# Shaping a nanobody to an RTX toxin-like protein

The surface this nanobody covers is built from β-strands and neighbouring loops, where aromatic rings lie among acidic, amide and arginine side chains. It belongs to a Ca2+-binding RTX toxin-like protein from Nocardioides. No binder here has been made or tested; structures and binding effects alike are predictions.

Target sequence: MNIKKIALTGFGTTAAAIALVAATGTGAQAATLHGTDYADFLNGTNYNDLIKGYNGNDEIWGNDGHDDLHGMGHRDQIYAGYGDDYAHGGAGYDYVEPGSGYDTVNLAKGHDRVYLWNDGYTDYIYCGAGYDTVEYYDWDYNDVFYGCENFVQV

Starting nanobody: QVQLVESGGGLVQPGGSLRLSCAASGSSVRDNRMGWYRQAPGEQRESVASMFRGDFIDYADSVKGRFTISRDNAKNTVALQMNSLKPEDTAVYYCHAVDHENNRASPYWGQGTQVTVSS

Modelled complex:
């Protein structure tokens, strides 16, 4: 699909809809970012974000907050940042840095890589299908791995 | 402080070639993830080429076979050789790096260099 998609926020309402419905806010406002079918640079907020790269070799930054990050198709780079994050690589040869906090990573399909260092927090790493590599600087014995094939100290 | 400085842009006719160079300071191109992005007027910035640790290289589909990313660790530079240039390649080209400090990744950008492909 070659058509660029416009990102929609998760809390957006029309002026008419607001006039008819008493909206209740949550305590935190998540931003929703949608990429295109091209290689995108998607930079989140310091709030709990939902970011979807779609097709294209995307670079995704969660920053602060508890983020939900999806590379989806093609070769993606995900830097989850601070906070307790979820990162899903999707299809393709993806690269994920969970960052600091209690993170969950699903590399899914393809020959993926995850880069870890000892942050003292437990990360859950689901490597999924394909030949997946865990790169680590300083091994964190608190981390938990499922289905990972290759472990390389860097 | 990581700083990235691009050079080598210019005006070229369709079918021509240019070589962009990015000089890095405050960090090593050997250890960083390096890349090139481009932005045409009115468009979003898009990835053109990326080079990971261990020389894994990724290209945008639109440039495969025409562009080649390379690095020179001794000069601390990254280059983009652009061959068979098309008008669609007209854009500002940005050098990009991801550098780690205290195990925290941060993105860095150059100021950009203009590439114009027109007859």
């Amino acid at each position: 699909m070659n058509i660029k998609k416009i990102a929609l926020t998760g809390f957006g309402t029309t002026a008419a809809a607001i006039a008819l419905v008493a909206a209740t806010g949550t305590g935190a406002q998540a931003a929703t970012l949608h990429g295109t079918d091209y290689a995108d640079f998607l930079n989140g907020t310091n709030y709990n974000d939902l970011i979807k790269g779609y097709n294209g070799n995307d670079e995704i930054w969660g920053n602060d907050g508890h983020d939900d990050l999806h590379g989806m198709g093609h070769r993606d780079q995900i830097y989850a940042g601070y906070g307790d994050d979820y990162a899903h690589g999707g299809a393709g040869y993806d690269y994920v840095e969970p960052g600091s906090g209690y993170d969950t990573v699903n590399l899914a399909k393809g020959h993926d890589r995850v880069y870890l260092w000892n942050d003292g927090y437990t990360d859950y790493i689901y490597c999924g299908a394909g030949y997946d590599t865990v790169e680590y600087y300083d091994w964190d014995y608190n981390d938990v791995f499922y289905g990972c094939e290759n472990f390389v100290q860097v | 402080q990581v700083q990235l400085v691009e050079s080598g842009g210019g005006l070229v006719q369709p079918g021509g070639s240019l070589r962009l160079s990015c000089a890095a300071s405050g960090s090593s191109v050997r250890d960083n993830r390096m890349g090139w992005y481009r932005q045409a007027p009115g468009e979003q910035r898009e990835s053109v080429a990326s080079m990971f640790r261990g020389d894994f290289i990724d290209y945008a589909d639109s440039v495969k076979g025409r562009f080649t990313i390379s690095r020179d660790n001794a000069k601390n530079t990254v280059a983009l050789q652009m061959n068979s240039l098309k008008p669609e390649d007209t854009a500002v080209y940005y050098c990009h790096a991801v550098d780690h400090e205290n195990n925290r990744a941060s993105p860095y950008w150059g100021q950009g260099t203009q590439v114009t492909v027109s007859s």

Numbering is sequential along each chain, not by an antibody scheme, and residues are the binder's unless assigned to the target. Each candidate is built from and compared with the reference, the best design so far.

## 1. Positions 33 and 107

With serine in place of Arg33 and phenylalanine in place of Pro107, the nanobody is predicted to bind far worse. In the reference, Arg33 of CDR1 hydrogen-bonds to target Gln77 and Tyr79, while Pro107 of CDR3 rests on target Trp61. The candidate has no reliable pose, so neither mutation can be singled out. Both are dropped.

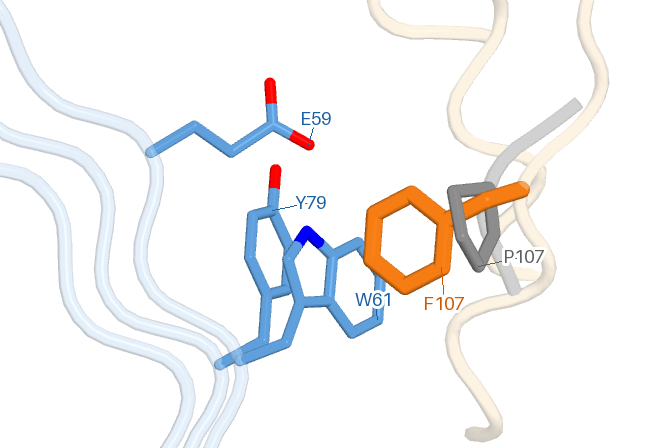
Phenylalanine (orange) in place of Pro107 (gray), overlaid on the reference pose, with target Glu59, Trp61 and Tyr79 (blue). Only one of the repeated predictions is pictured each time, with dashes for its possible hydrogen bonds; the discussion ignores those that don't recur across predictions.

## 2. Positions 56 and 107

Aspartate in place of Phe56 and phenylalanine in place of Pro107 make the binder superior in predicted binding. In CDR2, Phe56 only grazes target Arg75 and Arg113, whereas aspartate forms a salt bridge with the former. Phe107 extends proline's contact with target Trp61 to target Phe41 and Asn43. Charge pairing and broader packing plausibly outweigh the contacts that Phe52 and Arg53 lose with target Tyr95. This becomes the reference.

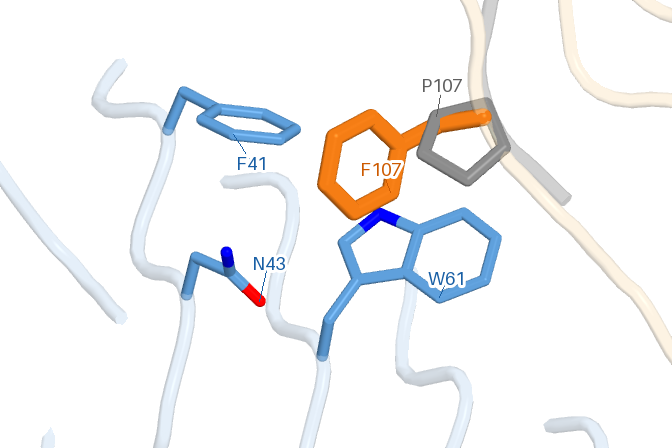
Phenylalanine in place of Pro107, with target Phe41, Asn43 and Trp61.

## 3. Positions 31, 33 and 103

The binder takes isoleucine in place of Asp31, serine in place of Arg33 and alanine in place of Asn103, and its computed affinity rises. Position 31 in CDR1 makes no lasting contact either way, Ser33 gives up the hydrogen bond to target Gln77, and position 103 in CDR3 stays against target Trp117.

The pose shifts: Asn32 now hydrogen-bonds to target Tyr79 and Phe52 regains target Tyr95, although two framework hydrogen bonds vanish and Arg53 nears the like-charged target Arg113. All three mutations are kept, with credit undivided. Ser33 and Phe107, unfavorable together in candidate 1, evidently depend on their context.

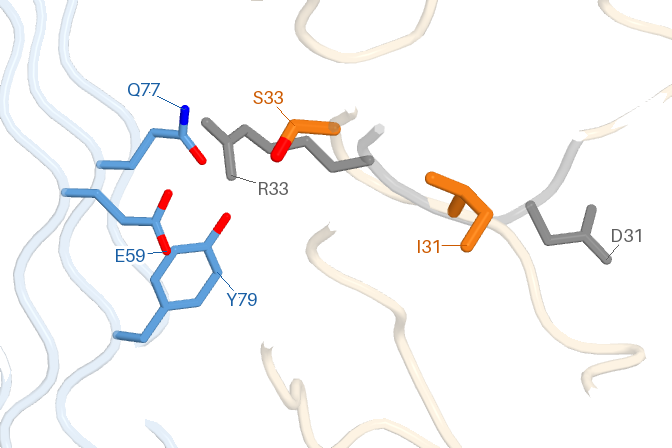
Serine in place of Arg33 and isoleucine in place of Asp31, with target Glu59, Gln77 and Tyr79.

## 4. Position 52

Carrying tyrosine in place of Phe52, the binder forms a far weaker predicted interaction. Phe52 in CDR2 lies against target Gln77 and Tyr95. The added hydroxyl may lack room or a partner there, but without a dependable pose that remains conjecture. Phenylalanine stays.

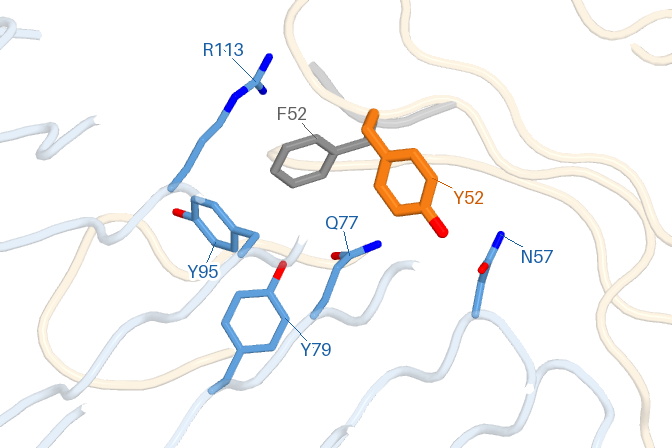
Tyrosine in place of Phe52, overlaid on the reference pose, with target Gln77 and Tyr95.

## 5. Positions 33 and 104

With glycine in place of Ser33 and lysine in place of Arg104, modelled binding suffers greatly. Ser33 only brushes target Gln77, but Arg104 in CDR3 forms a salt bridge with target Asp64 and both hydrogen-bonds to and leans on target Tyr82. Lysine lacks the flat guanidinium group, and glycine may loosen CDR1. Either could explain why no clear pose emerges; neither is kept.

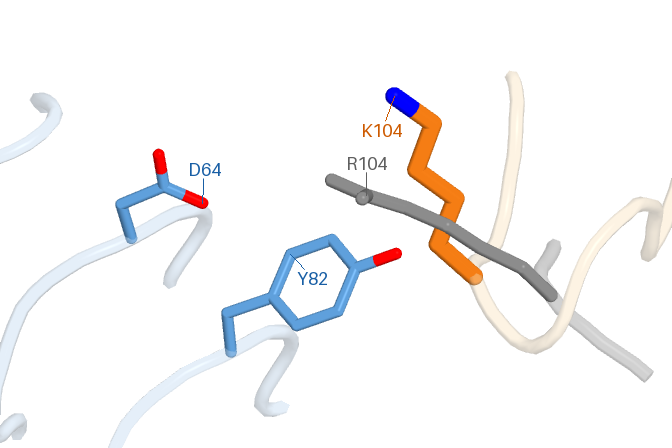
Lysine in place of Arg104, overlaid on the reference pose, with target Asp64 and Tyr82.

## 6. Position 107

The variant with proline in place of Phe107 is predicted to bind worse. Proline still touches target Trp61 but loses target Phe41 and Asn43, and the pose shifts. Two framework hydrogen bonds return without compensating. This single reversal suggests that the ring's reach matters, and Phe107 remains.

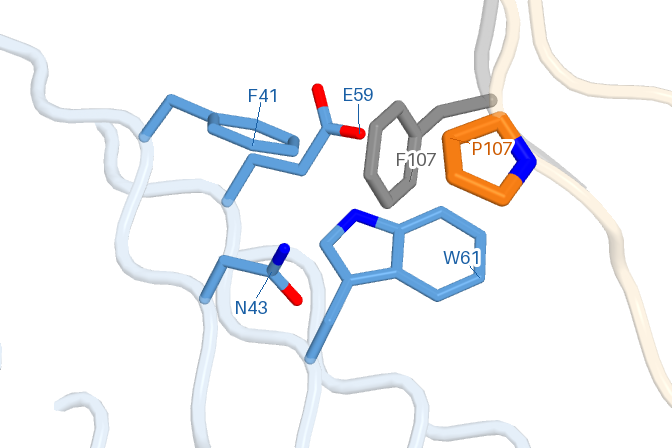
Proline in place of Phe107, with target Phe41, Asn43 and Trp61.

## 7. Position 103

In predicted binding, asparagine in place of Ala103 makes the binder far inferior. Alanine sits against target Trp117, while the variant cannot be placed reliably. Earlier references accommodate asparagine, so its polar amide may be troublesome only alongside the CDR1 mutations. Alanine is retained.

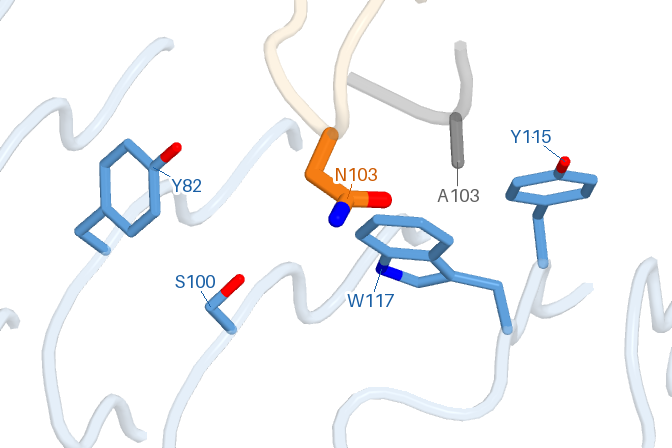
Asparagine in place of Ala103, overlaid on the reference pose, with target Tyr115 and Trp117.

## 8. Position 52

The binder receives alanine in place of Phe52, and its expected affinity falls sharply. No credible pose is found, and a methyl group probably cannot replace the ring against target Gln77 and Tyr95. The reference stands.

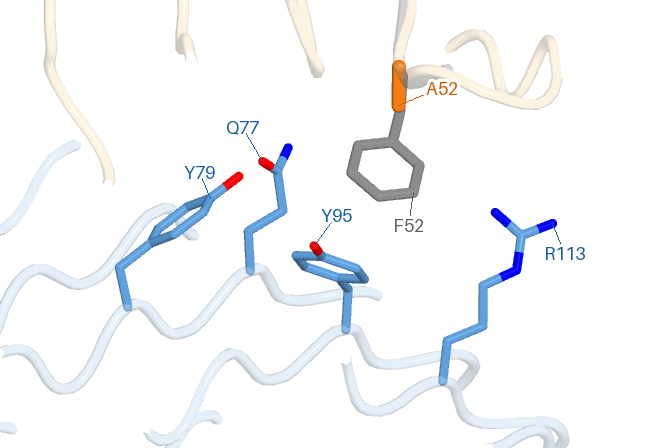
Alanine in place of Phe52, overlaid on the reference pose, with target Gln77 and Tyr95.

## 9. Position 58

Carrying arginine in place of Asp58, the binder is predicted to hold the target far more weakly. Asp58 in CDR2 hydrogen-bonds to target Asn57 and pairs with the charge of target Arg75. A longer, positive side chain likely turns attraction into repulsion, though its placement is uncertain. Aspartate stays.

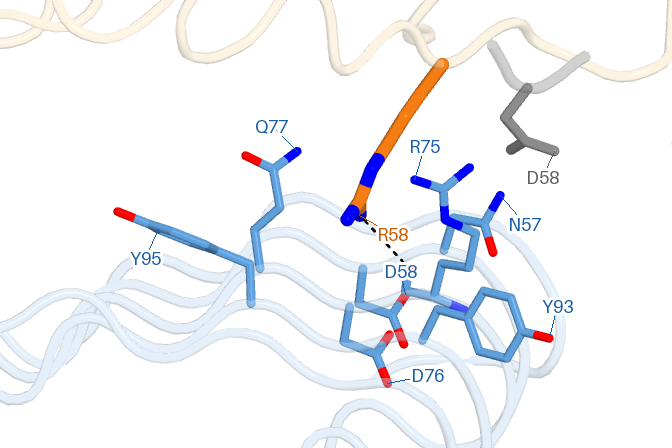
Arginine in place of binder Asp58, with target Asn57 and Arg75.

## 10. Positions 33 and 107

With arginine in place of Ser33 and proline in place of Phe107, computed binding suffers. In a shifted pose, arginine hydrogen-bonds to target Gln77 and meets target Tyr95, while proline again loses target Phe41 and Asn43. Arginine's extra contacts apparently cannot make up for the missing ring, and both mutations are discarded.

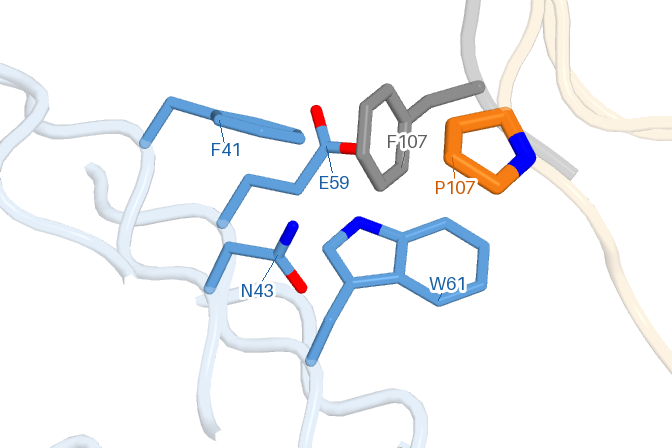
Proline in place of Phe107, with target Phe41, Asn43 and Trp61.

## 11. Positions 52 and 106

The variant with tryptophan in place of Phe52 and isoleucine in place of Ser106 is expected to bind far worse. It finds no settled pose. Tryptophan may be too bulky for phenylalanine's place against target Gln77 and Tyr95, or isoleucine may crowd CDR3, where serine just skims target Trp61. Neither goes forward.

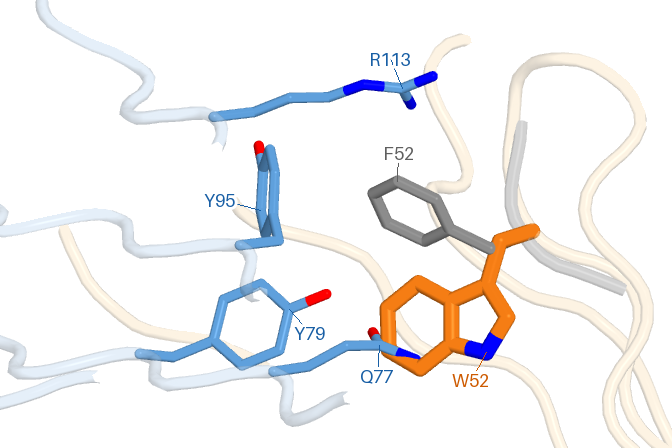
Tryptophan in place of Phe52, overlaid on the reference pose, with target Gln77 and Tyr95.

## 12. Position 96

Methionine in place of His96 leaves the binder far below the reference in modelled binding. This CDR3 histidine touches target Phe41 and hydrogen-bonds to target Glu59. Methionine offers neither a ring nor a side-chain donor, which may explain the lack of a trustworthy pose. Histidine remains.

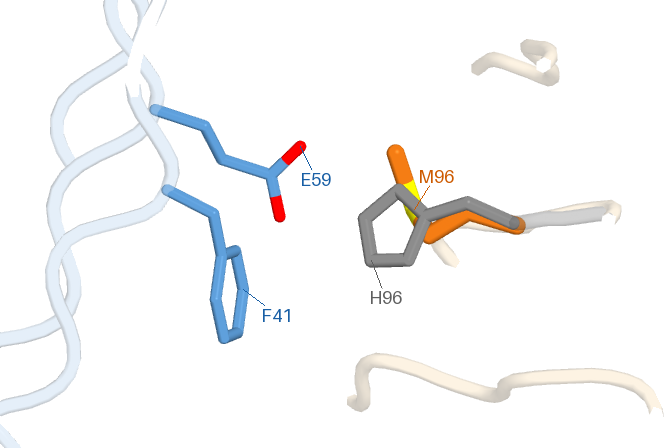
Methionine in place of His96, overlaid on the reference pose, with target Phe41 and Glu59.

## 13. Position 33

The binder takes aspartate in place of Ser33, and its predicted affinity drops steeply. Serine makes only glancing contact with target Gln77, so the cost probably comes from bringing a charge into the interface. No firm pose is available to confirm this, and serine stays.

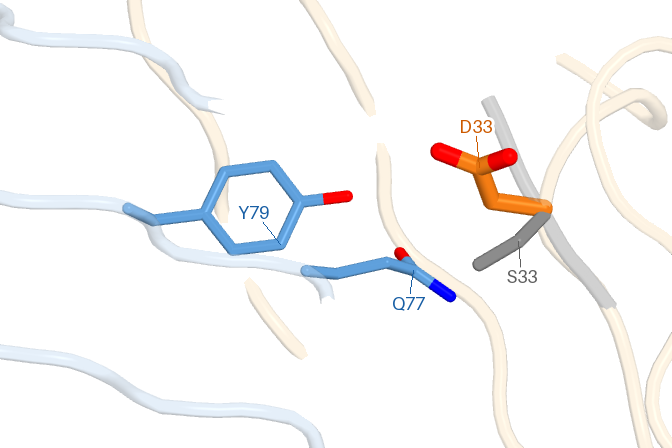
Aspartate in place of Ser33, overlaid on the reference pose, with target Gln77 and Tyr79.

## 14. Position 103

Carrying isoleucine in place of Ala103, the binder roughly matches the reference in predicted strength. Isoleucine keeps target Trp117 and also reaches target Ser100 and Asp119. Elsewhere, Tyr37 gains a hydrogen bond, Asn32 loses one, and His100 changes packing partners. The exchanges seem to cancel, and alanine is kept.

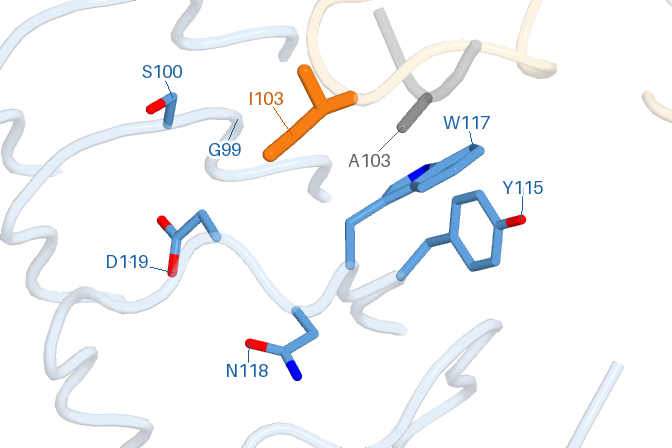
Isoleucine in place of Ala103, with target Ser100, Trp117 and Asp119.

## 15. Position 99

With valine in place of Asp99, predicted binding improves. Neither side chain at this CDR3 position keeps steady contact with the target, but Ala103 gains a backbone hydrogen bond to target Tyr115 and packing against target Tyr137. Valine may act indirectly, by adjusting the loop, and it is carried forward.

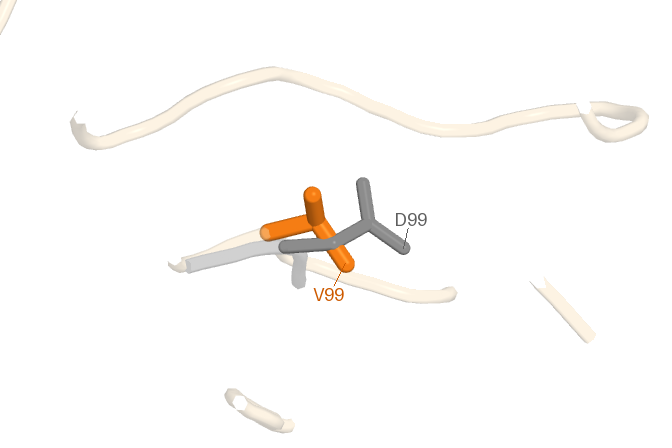
Valine in place of Asp99, with no target residue near enough to draw.

## What this target wants

Candidate 15 is the best design overall, predicted to bind far better than the start, with moderate confidence in its interface. It carries Ile31, Ser33, Asp56, Val99, Ala103 and Phe107.

Final sequence: QVQLVESGGGLVQPGGSLRLSCAASGSSVRINSMGWYRQAPGEQRESVASMFRGDDIDYADSVKGRFTISRDNAKNTVALQMNSLKPEDTAVYYCHAVVHENARASFYWGQGTQVTVSS

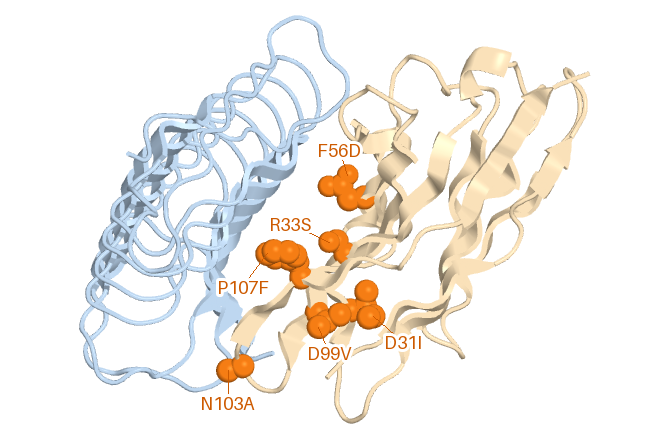
The final complex, with the target pale blue, the binder pale orange and the changed side chains as orange spheres.

The predictions favor phenylalanine at 107, spanning target Phe41, Asn43 and Trp61, and at 52, against target Gln77 and Tyr95. They favor histidine at 96 for target Glu59, and a nonpolar residue at 103 beside target Trp117. Near target Asn57 and Arg75 they favor aspartate at 58, and probably at 56. Arg104 against target Tyr82 also looks worth keeping, although neither it nor position 56 is varied alone.

Positions with little direct contact matter too: in this background the predictions prefer serine at 33 and valine at 99 to aspartate. They argue against tyrosine or alanine at 52, arginine at 58, methionine at 96, asparagine at 103 and proline at 107.